Researcher: The target is a SprT-like domain-containing protein, with this sequence: MKYAPDILLRRRCDLGLCIDERDYLREMRRLKIKSPNAFVTAGKSATMHWFDHKRGGDDLAIVCIDMMRLRKCPGTAIAALLVHEAVHVFQSIRESMGEEHPSSEFEAYSIQRISQDLMFMYQQSMKKVKRRSS

The starting design is an antibody Fv: VH: EVQLVQSGAEVKKPGSSVKVSCKASGYTFTDYSIHWVRQAPGQGLEWIGEIFTFFDEALYNQKFKDRATLTVDKSTSTAYMELSSLRSEDTAVYYCARDYGDPLPVVFDVWGQGTLVTVSS VL: DIQMTQSPSSVSASVGDRVTITCKASQSVGDEFAWYQQKPGKSPKLLIYKVSNLQSGVPSRFSDSGSGTDFTLTISSLQPEDFATYFCQQGDDEPLTFGGGTKVEIK

A model of the two together, with the target as the first chain:
């Protein structure tokens, strides 16, 4: 389980990436979410999960990745998938803000930042996976 | 004090099913996973799966996924392991064990006493 | 699956001897690792977890070391109550796996 580390970029939502179902379930238990959705939706390679914060906290987005489906994908396909999930994160942030229509530049930079954070967390997760593989 | 108390020994025929219970006491049942581990006579330990008691959701060793079913009854703080299509090589002592819990690693700090399941024709 | 290979499979030693048991993982498990003691007819008992963390009530003569793939359990001065089988376990990846065990017999 990895969370975006940069507190200077904290916005309206915390953002996490999870590549392992056991870690996802442990995080759901820690957050007291009694009926969590499936780690990844059947037939998909990734799922963005949105959680309304408890009183006084930020909202939370967790992007879950099915690494078995992705193990033979080229890096460009994985990057495109992460951008796809970043759009879902932004859509949920916009909805939580009361459905305002953001400027084109705000939307563009927001998705760019979310995508960059997901790609960084993915790279860090792959360093752990490479160490486990012989 | 934390305890896991299992159901008694069972003798089964090949092709049948067994359901072993594990009653927890002395702690908040839903805060910890219950794992199932078996030990054939004179052999080592083999992990069957984990049930997240908070969700009633299970993760399985792929070897057992088609035959094992892990469930919980939160109202009685009891976990269950059912193993179907029994074979003679399923003869073992079956243990339930508590995961030490978050944020610590997956280690088993409390074990049930074990349930001998004997599969013979 | 991560294979956990213990050696030796058995050791015969006298009270007071230093006993060393090794465990090798087929791939790195970091520090997601534990040692258990099992006496005949009893359930396993947690000794040490996450390397160097002794479980409450475990005597200080038990210690371990290692990381990644190579781990060692040491009993610095064997006592009569240490007659048991010892297992290593990795908690890093599913399925969770255990070593084959080391039976410690007192001469």

How does it sit on the target?

Modeller: Every structure and binding effect here is inferred by computation, not measured. Numbering is sequential along each chain, and antibody residues are marked heavy or light.

The Fv sits mainly against a helical stretch of the target. In CDR-H2, heavy F52 rests on target L25, R26 and R29, and heavy L59 on E21, R22 and L25. Heavy F54 and F55 reach from the helix to the following loop. Heavy S33 hydrogen-bonds to target R29, while heavy D31, heavy D102 and light D92 form salt bridges with basic target residues.

Researcher: Up, down or flat: how does light D to E at position 92 affect binding?

Modeller: Far down, by prediction. Light D92, in CDR-L3, lies against target R132 and forms a salt bridge with it. The variant has no reliable pose. Glutamate keeps the charge, so its extra length may be the difficulty.

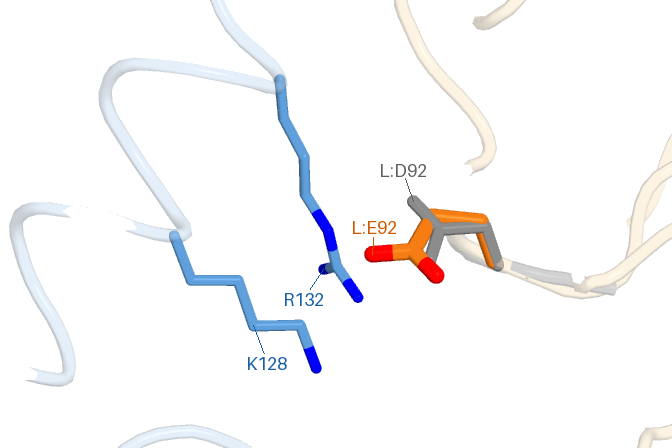
Light D to E at position 92 is overlaid on the earlier pose, with the old side chain gray, the new one orange, and target K128 and R132 blue. Throughout, dashed lines are the polar contacts of just the one model drawn; a bond that most other predictions lack is treated as absent in the text.

Researcher: In your opinion, does heavy D to S at position 31 push affinity up or down?

Modeller: Predicted affinity drops sharply. Heavy D31, in CDR-H1, pairs with target K32, and the serine design cannot be placed with confidence. A neutral hydroxyl probably cannot stand in for that salt bridge.

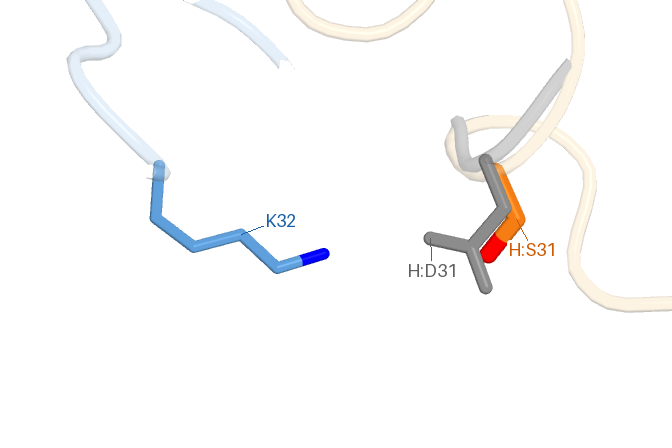
Heavy D to S at position 31 is overlaid on the earlier pose beside target K32.

Researcher: Does heavy F to M at position 52 compromise binding relative to the current lead, still the starting design?

Modeller: Yes, severely, in the model. The ring lies across target L25, R26 and R29, whereas methionine yields no dependable pose. It is hydrophobic too, but may lack the flat, rigid face that suits leucine and arginine side chains.

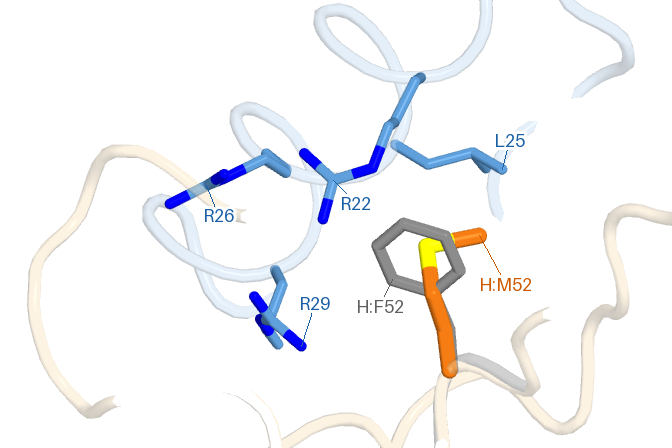
Heavy F to M at position 52 is laid onto the earlier pose with target R22, L25, R26 and R29.

Researcher: Is the design with heavy F to W at position 52 a poorer binder?

Modeller: Yes, it is predicted to be much poorer. Phenylalanine's seat on the helix gives way to an uncertain placement. Aromatic character alone seems insufficient, and the larger indole may not fit.

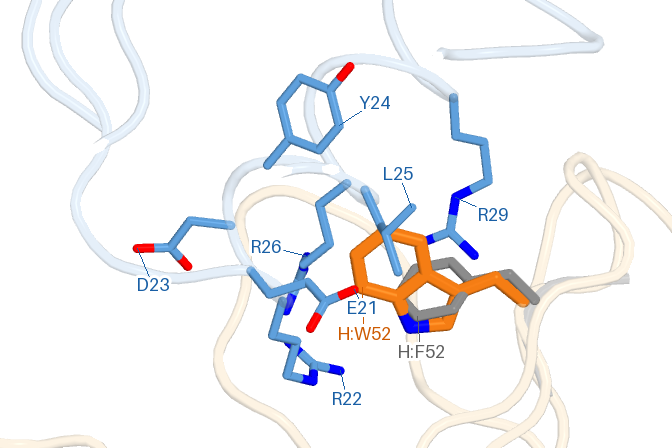
Heavy F to W at position 52 is laid onto the earlier pose near target residues including R22, L25, R26 and R29.

Researcher: With heavy D to L at position 102, would the complex be more or less stable?

Modeller: Much less stable, as computed. Heavy D102, in CDR-H3, leans on target R26 and forms salt bridges with R26 and R29. No convincing pose emerges with leucine, which has a similar branched shape but no charge. That suggests the charge matters.

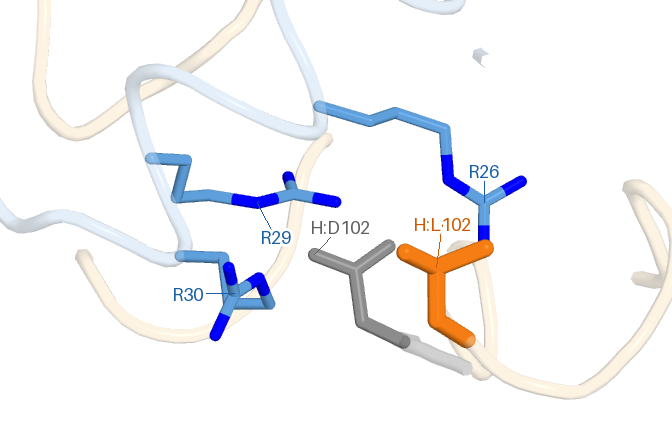
Heavy D to L at position 102 is overlaid on the earlier pose with target R26, R29 and R30.

Researcher: Is the design with heavy F to M at position 54 predicted to bind more strongly?

Modeller: Yes, it is, and it becomes the current lead. Phenylalanine touches target R29, K32, I33 and K34, while methionine keeps only R29. The shrinking contact does not explain the gain, though a flexible chain may settle more easily where helix meets loop.

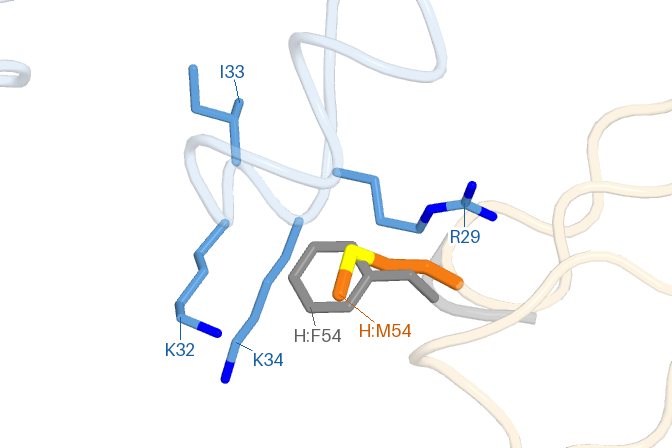
Heavy F to M at position 54 is shown with target R29, K32, I33 and K34.

Researcher: Up, down or flat for heavy F to Y at position 52?

Modeller: Modelled binding goes far down. In the current lead this ring contacts target R22, L25, R26 and R29, but with tyrosine the pose is unresolved. The added hydroxyl may be crowded or costly to bury. Together with methionine and tryptophan, this suggests a close fit to phenylalanine.

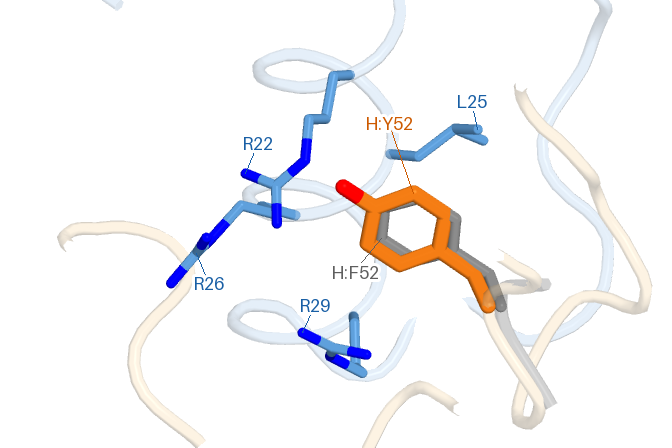
Heavy F to Y at position 52 is laid onto the earlier pose with target R22, L25, R26 and R29.

Researcher: Which way do you expect heavy T to W at position 30 to push affinity?

Modeller: Steeply down, the prediction says. This CDR-H1 threonine only grazes target R29, and the tryptophan design has no trustworthy pose. So slight a contact hardly explains the loss; perhaps the bulky ring disturbs the antibody loop.

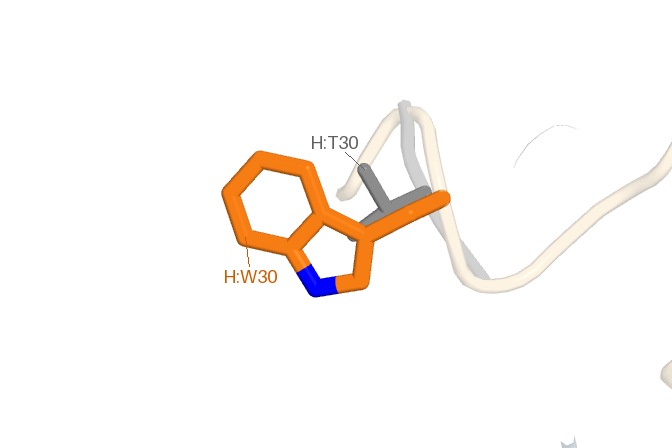
Heavy T to W at position 30 is overlaid on the earlier pose, with no target residue near enough to draw.

Researcher: Does light E to D at position 94 compromise binding?

Modeller: No, it is a predicted improvement, and the edit joins the current lead. In CDR-L3, either acid forms a salt bridge with target R22. The shorter aspartate may give up less freedom in making it, though the contacts alone do not distinguish them.

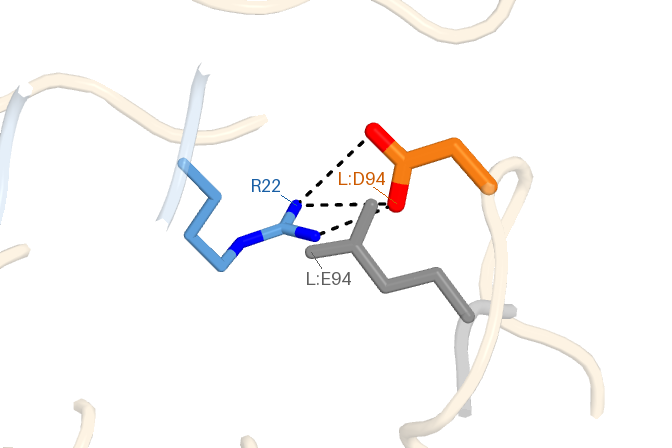
Light E to D at position 94 is shown with target R22.

Researcher: Does heavy D to S at position 102 make a poorer binder than that lead?

Modeller: Yes, a far poorer one in the model. Aspartate lies against target R26 and pairs with its charge, while serine leaves the placement uncertain. Neither a small polar residue nor leucine substitutes, which again points to the carboxylate.

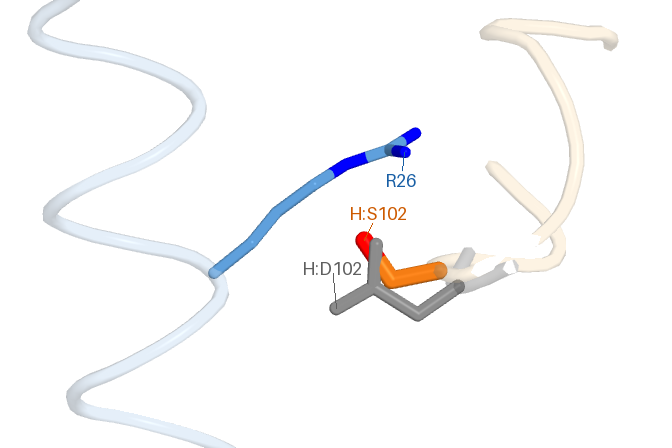
Heavy D to S at position 102 is laid onto the earlier pose beside target R26.

Researcher: If heavy F to Y at position 55 goes in, is the complex more or less stable?

Modeller: It is expected to be much less stable. Heavy F55 covers target L25, M28, R29 and P36, and the variant finds no reliable pose. That largely nonpolar patch may offer a hydroxyl little in return for shedding water.

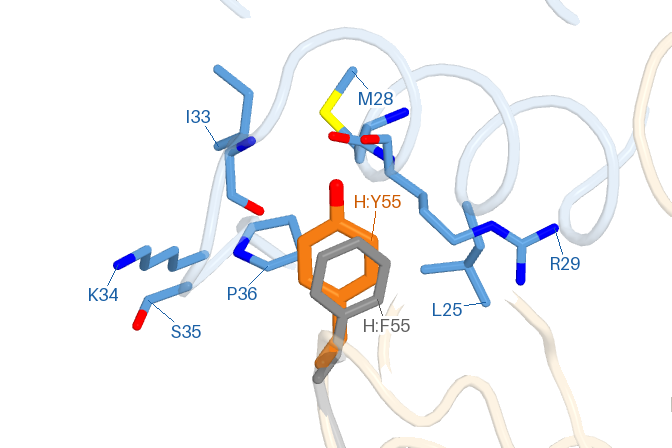
Heavy F to Y at position 55 is overlaid on the earlier pose near target residues including L25, M28, R29 and P36.

Researcher: Is heavy L to D at position 59 predicted to strengthen binding?

Modeller: No, predicted binding is far weaker. Leucine rests against target E21, R22 and L25. Aspartate instead forms salt bridges with target R29 and K32, in a different pose. The original site probably disfavors an acid beside E21 and L25, and the new pairings apparently do not compensate.

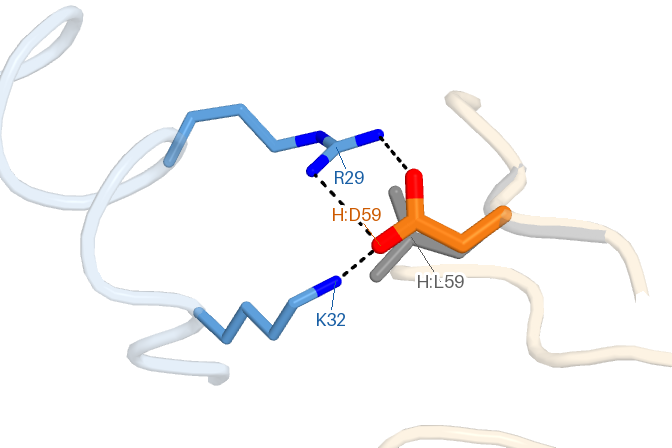
Heavy L to D at position 59 is shown with target R29 and K32, with the old binder laid onto the new pose.

Researcher: Does binding go up, go down or stay flat with heavy G to V at position 101?

Modeller: Down by a lot, as modelled. This CDR-H3 glycine brushes target R26 and R29, while valine makes no consistent target contact. Elsewhere, light D93 gains packing and a salt bridge with target R132. A branched side chain may distort the loop next to heavy D102, outweighing that gain.

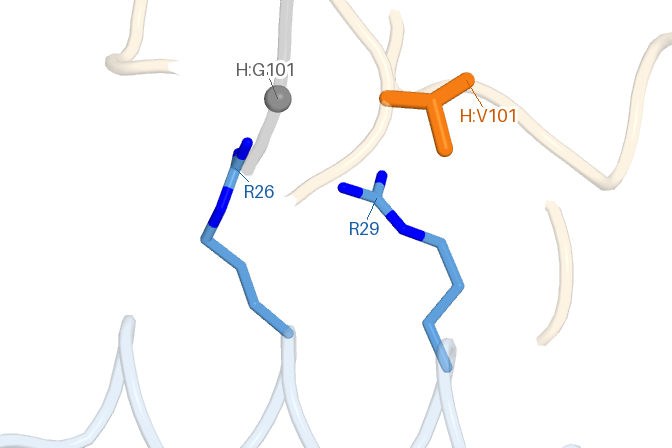
Heavy G to V at position 101 is shown with target R26 and R29.

Researcher: What is your view of heavy E to K at position 57: affinity up or down?

Modeller: Up, by prediction, and the current lead takes on this edit. The CDR-H2 glutamate has no lasting target contact, whereas lysine lies against target L25, probably through its hydrocarbon stem. Reversing the charge may also suit nearby target E21. The gain comes even though heavy D102 loses its packing against target R26.

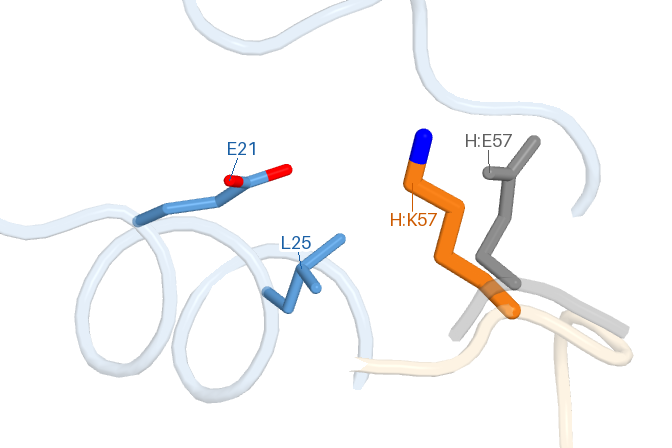
Heavy E to K at position 57 is shown with target E21 and L25.

Researcher: Does heavy D to Y at position 31 compromise binding relative to this lead?

Modeller: Yes, it weakens computed binding. The salt bridge to target K32 gives way to glancing contact with R29 and K32. As with serine, the missing charge is the likely cause.

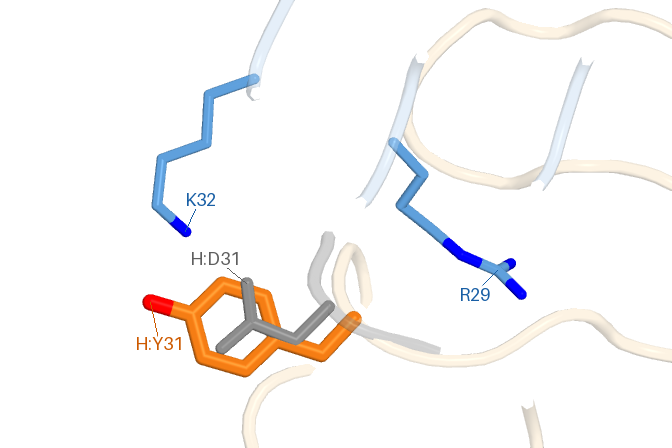
Heavy D to Y at position 31 is shown with target R29 and K32.

Researcher: Is the design with heavy T to L at position 30 a poorer binder?

Modeller: No, it is predicted to be about equivalent, so the current lead stays. Either residue only skims target R29. The position seems to tolerate a moderate increase in size, though not tryptophan's bulk.

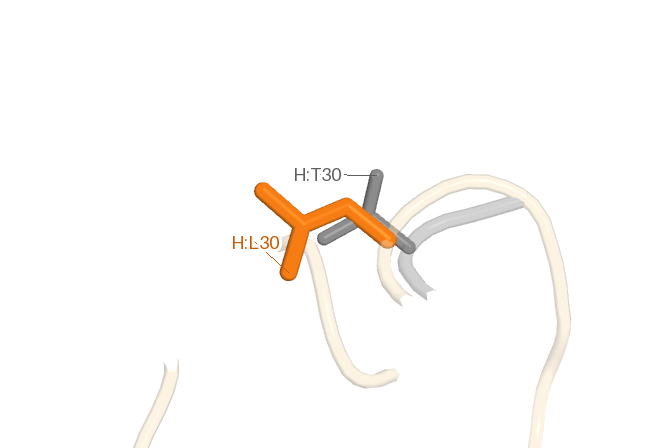
Heavy T to L at position 30 is shown, with no target residue close enough to draw.

Researcher: Would heavy L to D at position 104 make the complex more or less stable?

Modeller: About equally stable in the model, and the edit is not kept. Both residues hydrogen-bond to target R26 through the CDR-H3 backbone, which may be why the side chain makes little difference.

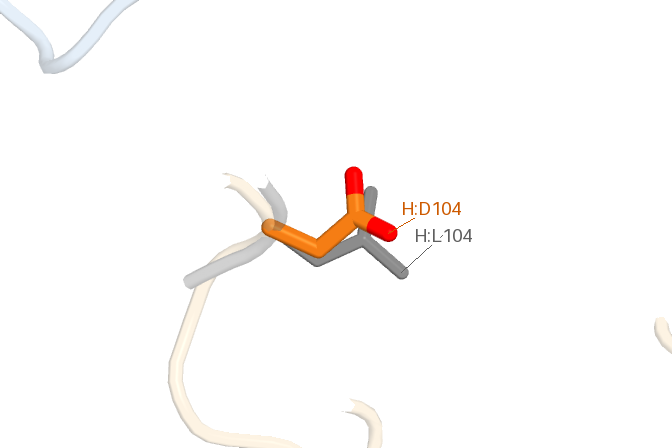
Heavy L to D at position 104 is shown, with no target residue within drawing distance.

Researcher: Which design is best overall?

Modeller: The one combining heavy F to M at position 54, heavy E to K at position 57 and light E to D at position 94: VH: EVQLVQSGAEVKKPGSSVKVSCKASGYTFTDYSIHWVRQAPGQGLEWIGEIFTMFDKALYNQKFKDRATLTVDKSTSTAYMELSSLRSEDTAVYYCARDYGDPLPVVFDVWGQGTLVTVSS VL: DIQMTQSPSSVSASVGDRVTITCKASQSVGDEFAWYQQKPGKSPKLLIYKVSNLQSGVPSRFSDSGSGTDFTLTISSLQPEDFATYFCQQGDDDPLTFGGGTKVEIK

It is predicted to bind far better than the start, with moderate confidence in its interface.

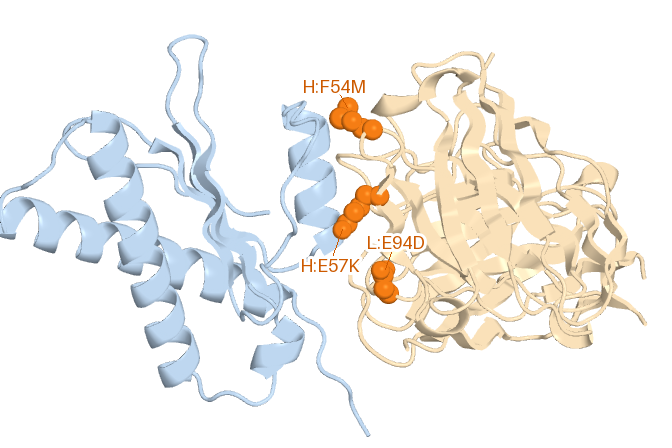
The whole final complex is shown with the target pale blue, the binder pale orange, and side chains that differ from the start as orange spheres.

Researcher: What does this target want from a binder?

Modeller: The predictions favor a closely fitted nonpolar core around target L25, formed by heavy F52, F55 and L59. Beside it, they favor flexible side chains: heavy M54 on target R29 and heavy K57 on target L25.

They also favor acids facing the target's basic residues: heavy D31 at K32, heavy D102 at R26 and light D94 at R22. Heavy E50 and D99 pair with target R22 and R26 respectively, though no edit tests them. Aspartate is preferred to glutamate at light 92 and 94, even though the light D92 contact with target R132 is absent from the final interface.

The predictions argue against removing the charge at heavy 31 or 102, replacing the ring at heavy 52, adding a hydroxyl at heavy 55, or putting aspartate at heavy 59. They also favor keeping glycine at heavy 101 and avoiding tryptophan at heavy 30, although both positions make little contact with the target.